# Designing a minibinder against acylphosphatase

The target is acylphosphatase: MSKRCVKAVVAGKVQGVWYRKAVQDQALQHGVTGYAKNLPDGQVEVMLCGEGDAVNKVATWLWQGPPNARVTHVELESLEPRDPDNFVTL

The starting minibinder: MRKELEKIIRKYIKNENDRRLFYEDFLDGFIEKGESAKVVVDMARYHGFPKLAEKLEKFFRENGEPLN

A model of the two together, with the target as the first chain:
């Protein structure tokens, strides 16, 4: 099983533009679970768990975001495997 | 004002998660962070809620909020 889990910290104009909703939609389309969480410093923290190819597709998409977002950086970190039941916004 | 705006938004955004995120991303920006009422209206229109945008415009104009 090629499951993986990653954490991403996304910088830019990514709060107040429905970025968390857009990430949730992408995750659901690819069968990826985890969360998208607004951080106090204006960044968005994203956890992506699922099949390796699916996680990679969503992680790559984080650089684009929805039309009103302006992503300037995505910092990725591999995590120990996890299997949350859904994808939530926080 | 917040409760009135939430009531208006609830009529047009039926999905509970989408509605919560609209509150957090756009309504809270207006109420708590001083962003313009225009942002709330524009985002409703942009994300496919044109009737919500019209109702919000009317509400904001009636309450003296600038929309420029």
């Amino acid at each position: 099983m090629s499951k993986r889990c990653v954490k991403a910290v996304v910088a830019g104009k990514v709060q107040g533009v429905w970025y968390r909703k857009a990430v949730q939609d992408q995750a659901l389309q690819h069968g990826v679970t985890g969360y998208a969480k607004n951080l106090p410093d204006g960044q968005v923290e994203v956890m992506l768990c699922g099949e390796g190819d699916a996680v990679n597709k969503v992680a790559t998409w984080l650089w684009q975001g929805p039309p009103n977002a302006r992503v300037t950086h995505v910092e990725l970190e591999s995590l120990e495997p996890r299997d949350p039941d859904n994808f939530v916004t926080l | 004002m917040r409760k009135e705006l939430e009531k208006i938004i609830r009529k047009y955004i039926k999905n509970e998660n989408d509605r919560r995120l609209f509150y957090e991303d756009f309504l809270d920006g207006f109420i708590e962070k001083g962003e313009s009422a225009k942002v709330v209206v524009d985002m409703a229109r942009y994300h496919g809620f044109p009737k919500l945008a019209e109702k919000l415009e009317k509400f904001f104009r009636e309450n003296g909020e600038p929309l420029n």

Every structure and binding outcome here is a computational prediction, and none comes from an experiment.

## Helix 3 and the target's loops

The first step is His47Asn, at a binder histidine that rests against target Trp18. Judge this variant: does predicted binding drop?

No, it climbs, and the mutation is kept. Asn47 still touches Trp18. A smaller polar side chain may fit more comfortably beside the indole ring, though the contacts alone do not explain the gain.

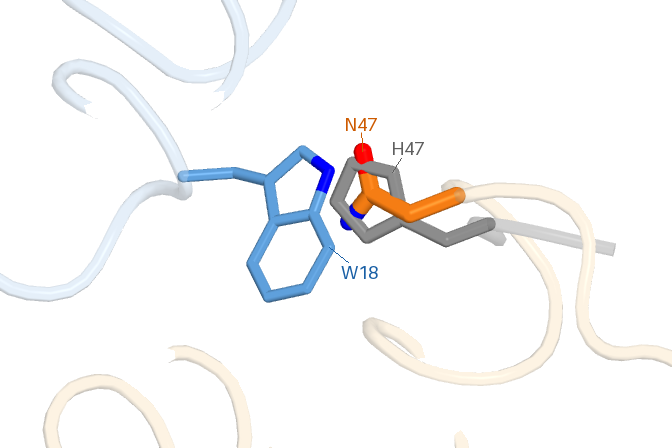
His47Asn beside target Trp18, with the old side chain in gray, the new one in orange and the target in blue. The close-ups each come from a single predicted structure, whose polar contacts are dashed; the text counts only contacts that most of the models share.

Binder Tyr46 only grazes target Pro67. After the Tyr46Thr mutation, does predicted binding go down?

Yes, it goes down, so the tyrosine stays. Thr46 sits against Pro67, which leaves no obvious lost contact to account for the decline.

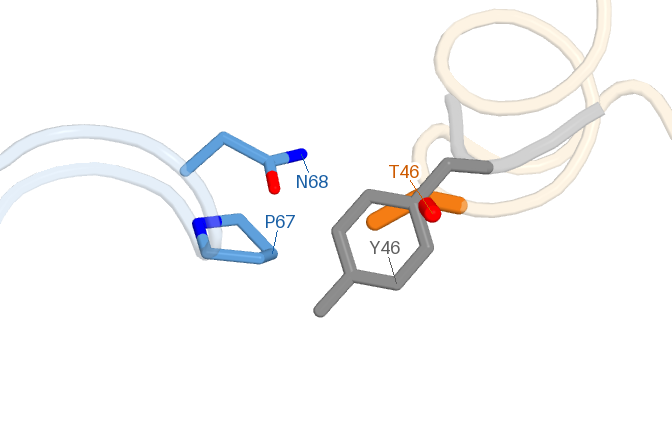
Tyr46Thr with target Pro67 and Asn68.

## Helices 2 and 3 around target Trp18 and Thr89

Binder Asn17 hydrogen-bonds to target Gln24 and Thr89, while binder Asn47 touches target Trp18. Would a variant with Asn17Trp and Asn47Glu be expected to bind better or worse than the best design so far?

Far worse, and the pair is discarded. The binder has no reliable placement on the target. Losing the hydrogen-bonding amide at position 17 could be responsible, as could putting a charge beside Trp18.

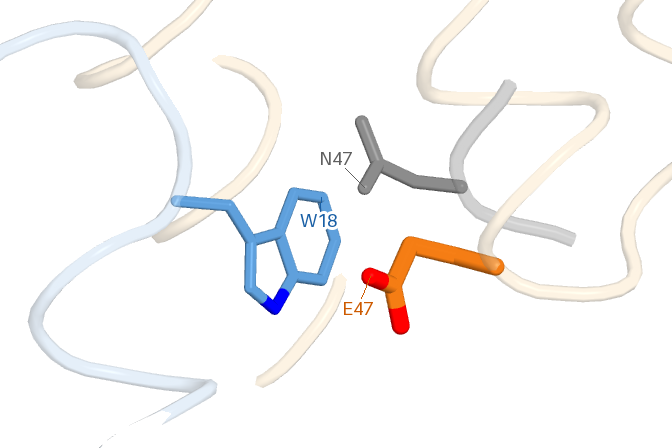
Asn47Glu with target Trp18.

Binder Leu21 lies against target Trp18, Lys21 and Thr89, and binder Met43 against target Asn68. Do Leu21Phe and Met43Leu together reduce the modelled affinity?

Yes, it seems to decrease sharply, and neither is kept. The bound arrangement becomes uncertain. A rigid ring may be too large for the leucine's space, but its effect cannot be separated from that of Met43Leu.

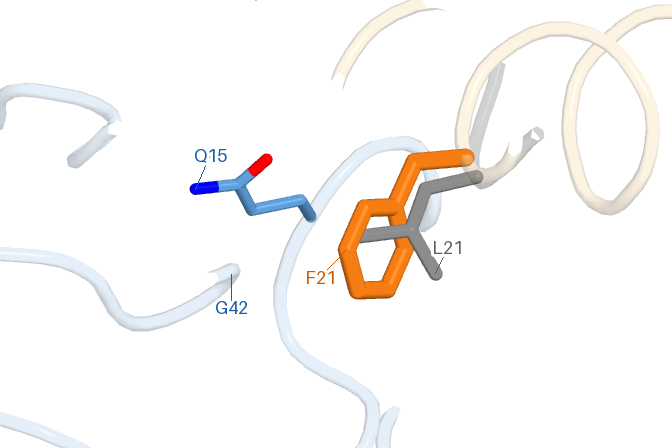
Leu21Phe with target Gln15 and Gly42, the old binder laid onto the new pose.

Binder Phe22 now touches target Trp18, and binder Phe26 touches both Val17 and Trp18. If the binder carried Phe22Met and Phe26Val, would its predicted binding get stronger?

No, it would weaken greatly, so both phenylalanines remain. No convincing complex emerges, perhaps because removing both rings strips away much of the nonpolar surface that meets this target loop.

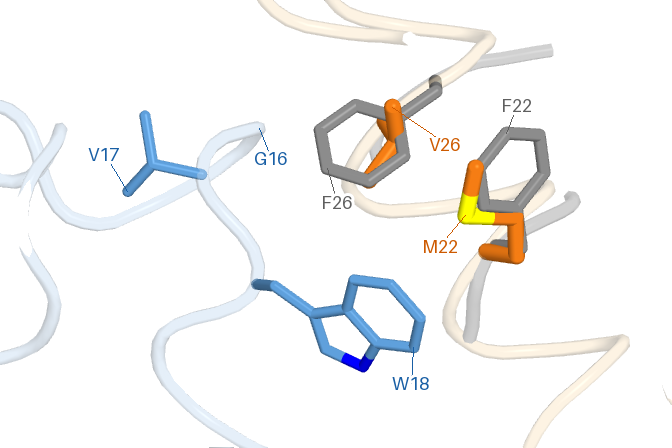
Phe22Met and Phe26Val with target Gly16, Val17 and Trp18.

Binder Arg20 hydrogen-bonds to the backbone and side chain of target Thr89, despite lying near the target's own positively charged Arg20. Binder Phe22 leans on target Trp18. What are Arg20Glu and Phe22Tyr likely to do to binding?

They are predicted to diminish it severely, and both are dropped. The binder's position is too uncertain to assign contacts. Glutamate would remove the like-charge pairing, but it cannot donate hydrogen bonds as arginine does. The tyrosine's hydroxyl may carry its own cost.

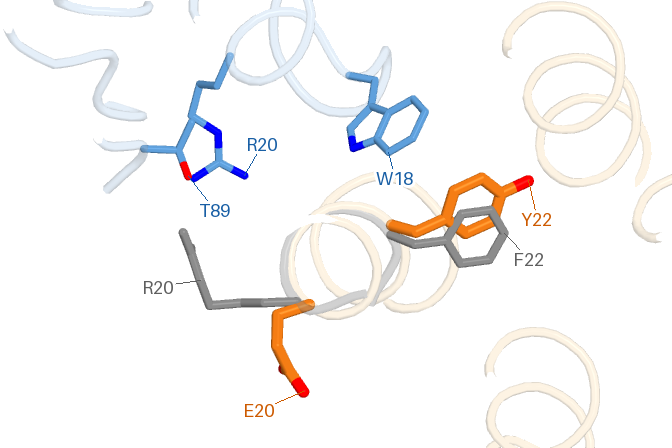
Arg20Glu and Phe22Tyr with target Trp18, Arg20 and Thr89.

Arg20Tyr changes only that binder arginine, the partner of target Thr89. Judge this variant: does computed binding drop?

Yes, it drops steeply, and arginine is retained. Again there is no dependable pose. The arginine's reach and its bonds to Thr89 probably outweigh any repulsion from target Arg20.

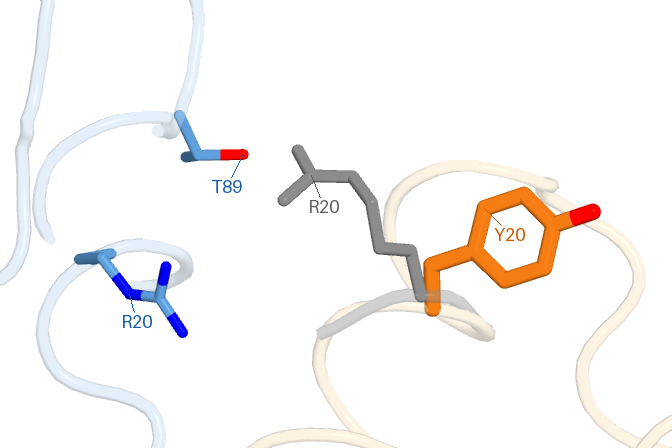
Arg20Tyr with target Arg20 and Thr89.

## Helix 3 away from the contact surface

Binder Val40 makes no lasting contact with the target. After Val40Met, does predicted binding go down?

No, it goes up instead, and Met40 joins Asn47 in the best design so far. The methionine makes no lasting target contact either. It might improve packing within the binder, but the interface offers no direct explanation.

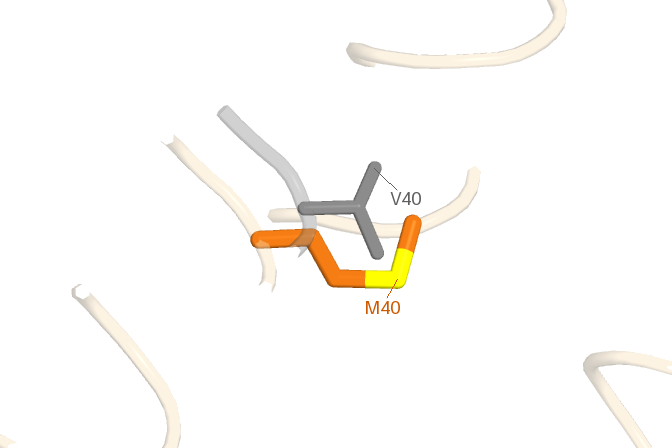
Val40Met, with no target residue near enough to draw.

## The surface facing target Trp18, Lys21 and Thr89

Leu21Asp replaces the binder leucine that nestles among target Trp18, Lys21 and Thr89. Would this variant be predicted to bind better or worse than the best design so far?

Much worse, so leucine stays. The complex can no longer be modelled with confidence. Although aspartate could in principle pair with Lys21, this spot seems to need a nonpolar group against the indole and the lysine's carbon chain.

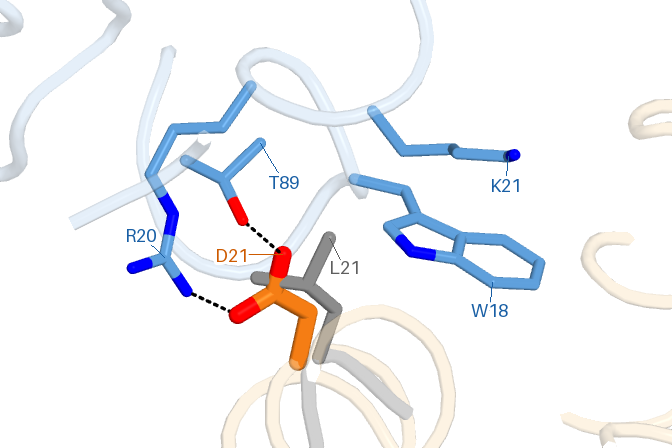
Leu21Asp with target Trp18, Arg20, Lys21 and Thr89.

The next step pairs Arg20Asn with Leu21Phe, altering the binder arginine bonded to target Thr89 and the leucine touching target Trp18, Lys21 and Thr89. Does this reduce the computed affinity?

Yes, it seems to fall a long way, and the pair is set aside. The binder finds no clear position. Asparagine may be too short to reach Thr89, and phenylalanine may crowd its neighbors, though Leu21Phe again comes with a second mutation.

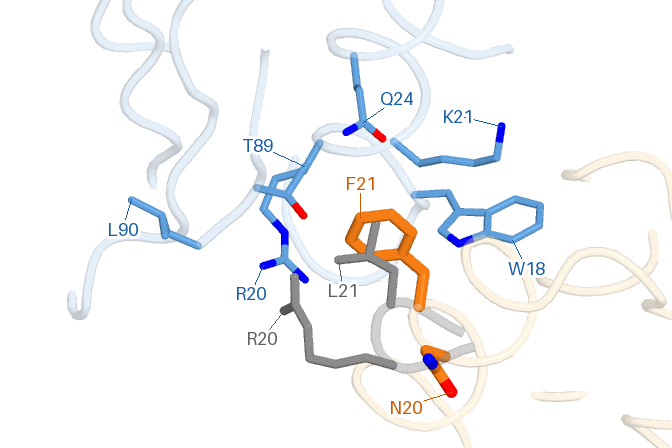
Arg20Asn and Leu21Phe with target Trp18, Arg20, Lys21, Gln24, Thr89 and Leu90.

Binder Asp18 forms a salt bridge with target Lys21, and binder Met43 touches target Asn68. If the binder carried Asp18Trp and Met43Thr, would its modelled binding get stronger?

No, it would weaken markedly, and neither is adopted. Trp18 of the binder touches target Lys21 without a salt bridge. Binder Thr43 meets target Trp18 instead of Asn68, and that target tryptophan gains packing with binder Asp25 while losing binder Leu21. Either the missing charge pair or the shifted packing could explain the result.

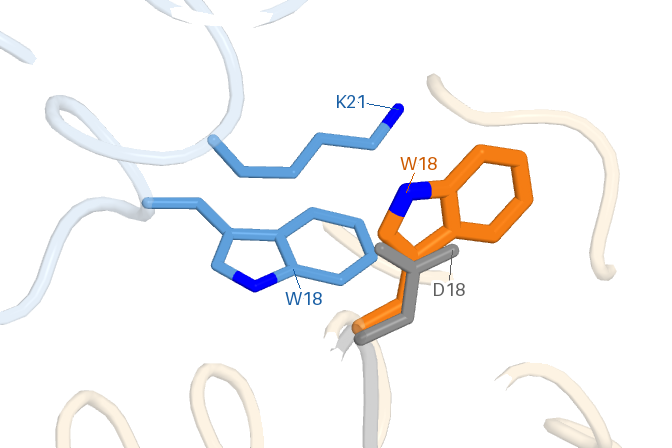
Asp18Trp with target Trp18 and Lys21.

Asp18Gly alone removes the binder side chain that pairs with target Lys21. What is it likely to do to binding?

It is predicted to diminish it greatly, so aspartate remains. No trustworthy pose is found. This supports a role for the salt bridge, although flexible glycine may also destabilize helix 2.

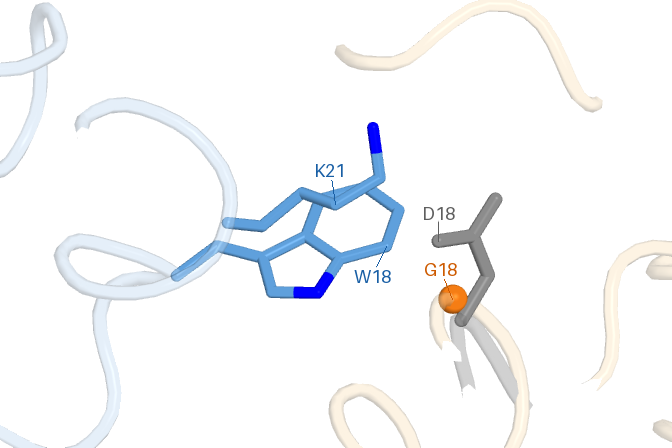
Asp18Gly with target Trp18 and Lys21.

Asn17Met and Arg20Ala replace binder residues that both hydrogen-bond to target Thr89, with Asn17 also reaching target Gln24. Judge this variant: does expected binding drop?

Yes, it drops heavily, and both mutations are discarded. The binding geometry is left unresolved. Neither new side chain can donate a hydrogen bond, which plausibly frees this end of the helix from the target's strand.

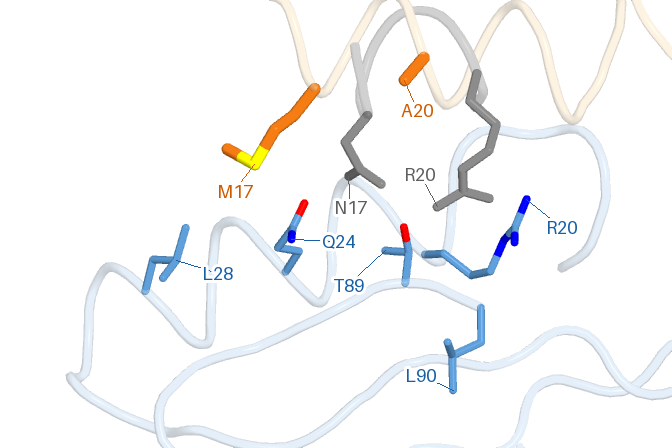
Asn17Met and Arg20Ala with target Arg20, Gln24, Leu28, Thr89 and Leu90.

Phe26Val now comes alone, at the binder ring that covers target Val17 and Trp18. After this mutation, does predicted binding go down?

Yes, it goes far down, and phenylalanine stays. The binder lacks a reliable placement even with its Phe22 intact. Valine is nonpolar too, but is probably too short to cover the loop, and it is less at home in a helix.

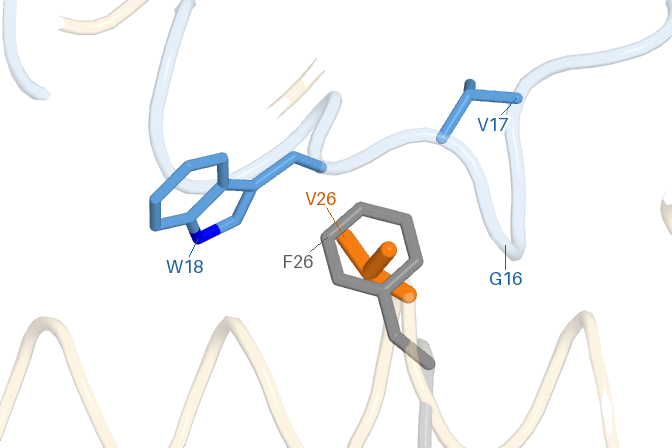
Phe26Val with target Gly16, Val17 and Trp18.

## The rim of the interface and beyond

Neither Ile31 in the binder's helix 2 nor Glu65 in a binder loop touches the target consistently. Would a variant with Ile31Leu and Glu65Tyr be expected to bind better or worse than the best design so far?

Far worse, and this variant is not taken forward. The new residues also lack consistent target contacts, so the interface does not explain the loss. An effect on the binder's own fold is possible.

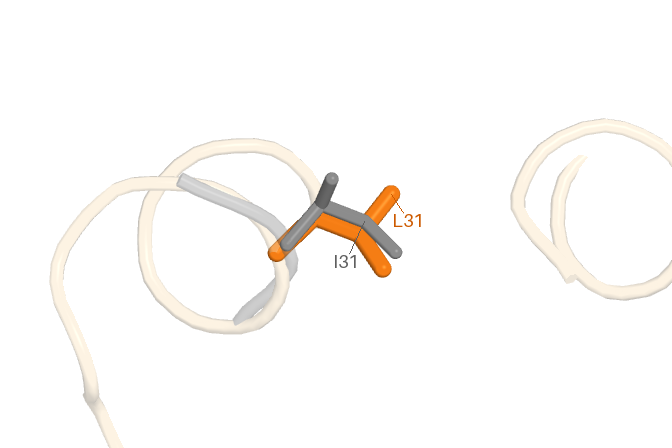
Ile31Leu, with no target residue close enough to show.

This step combines Tyr46Thr with Glu65Tyr. In the best design so far, neither binder position holds a stable contact with the target. Does the pair reduce the predicted affinity?

No, it seems to increase, and both mutations are kept. Thr46 hydrogen-bonds to target Asn68, while Tyr65 has no regular target partner. The new bond may help, but neither mutation can take sole credit. Tyr46Thr alone was unfavorable before Met40 and Tyr65 were present, which suggests that its effect depends on the rest of the binder.

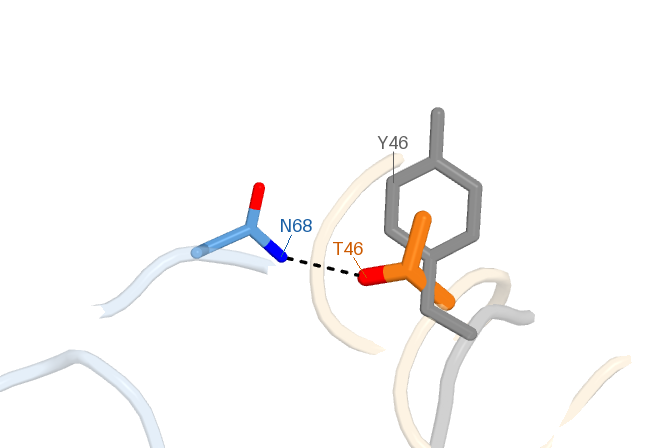
Tyr46Thr with target Asn68.

## Helix 2 along the target from Gly16 to Lys21

Binder Asp25 touches target Gly16, hydrogen-bonds to the backbone of target Trp18 and forms a salt bridge with target Arg20. If the binder carried Asp25Tyr, would its computed binding get stronger?

No, it would weaken drastically, so aspartate is retained. No well-defined complex results. A compact carboxylate can engage a backbone amide and an arginine at once, which a bulky, neutral tyrosine probably cannot.

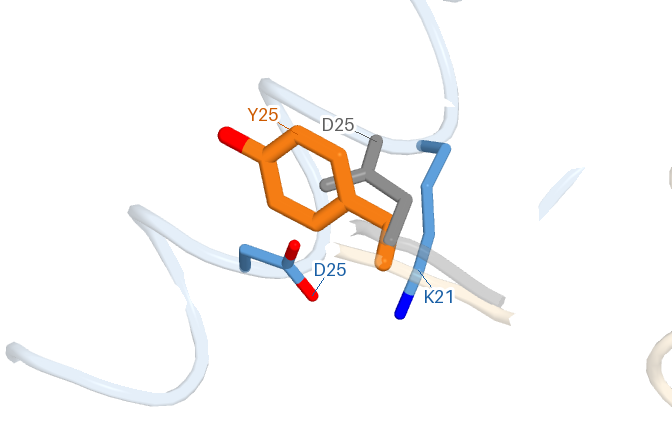
Asp25Tyr with the target's Lys21 and Asp25, the old binder laid onto the new pose.

Binder Asp18 pairs with target Lys21, and binder Leu21 fits against target Trp18, Lys21 and Thr89. What are Asp18His and Leu21Met likely to do to binding?

They are expected to diminish it sharply, and neither is kept. The pose is too doubtful to interpret. Histidine lacks the negative charge, like the other replacements at position 18, though methionine's different shape may also contribute.

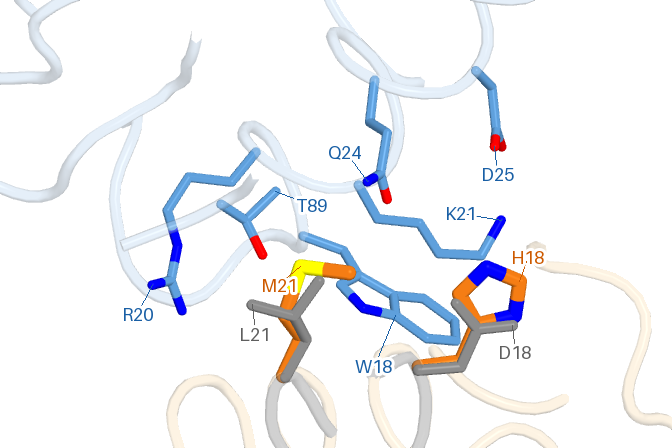
Asp18His and Leu21Met with target Trp18, Arg20, Lys21, Gln24, Asp25 and Thr89.

Phe26Tyr adds a hydroxyl to the binder ring that now lies over target Gly16, Val17 and Trp18. Judge this variant: does predicted binding drop?

Yes, it drops a great deal, and phenylalanine remains. Tyr26 touches Val17 and Trp18 but not Gly16, and binder Thr46 loses its hydrogen bond to target Asn68. Accommodating the hydroxyl may nudge the binder out of position.

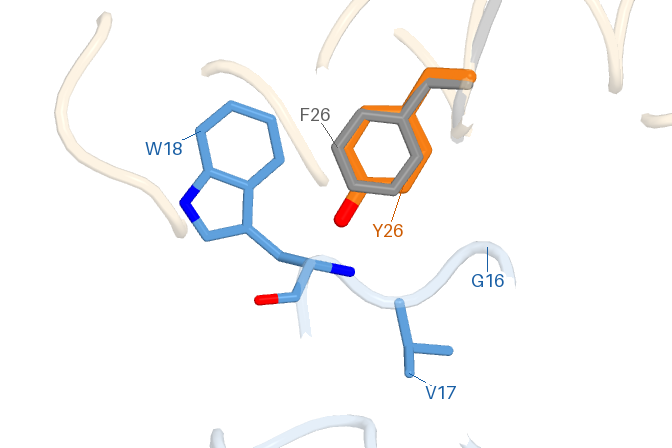
Phe26Tyr with target Gly16, Val17 and Trp18.

## The whole interface

The best design overall carries Val40Met, Tyr46Thr, His47Asn and Glu65Tyr. It is predicted to bind far better than the starting design, and its interface is modelled with confidence.

Its sequence: MRKELEKIIRKYIKNENDRRLFYEDFLDGFIEKGESAKVMVDMARTNGFPKLAEKLEKFFRENGYPLN

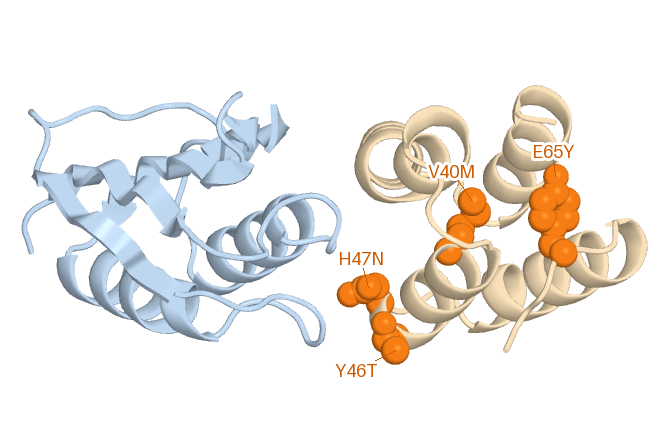
The final complex, with the target in pale blue, the binder in pale orange and the side chains that differ from the start as orange spheres.

The predictions favor a binder whose helix 2 surrounds target Trp18 with nonpolar side chains: Leu21, Phe22 and Phe26, joined by Phe49 from a loop. At binder position 26, they prefer phenylalanine to both smaller valine and more polar tyrosine.

Around that center, they favor matched polar partners. Binder Asp18 pairs with target Lys21, and binder Glu24 and Asp25 with target Arg20, while Asp25 also holds the backbone of target Trp18. Binder Asn17 and Arg20 hydrogen-bond to target Thr89, and Asn17 to target Gln24 as well.

Helix 3 offers more room for change. There the predictions favor small polar residues, Asn47 by target Trp18 and, in the company of Met40 and Tyr65, Thr46 by target Asn68, which binder Met43 also touches. They argue against removing the acids at binder positions 18 and 25, placing an acid at 21, or replacing binder Arg20 merely because a like charge is nearby.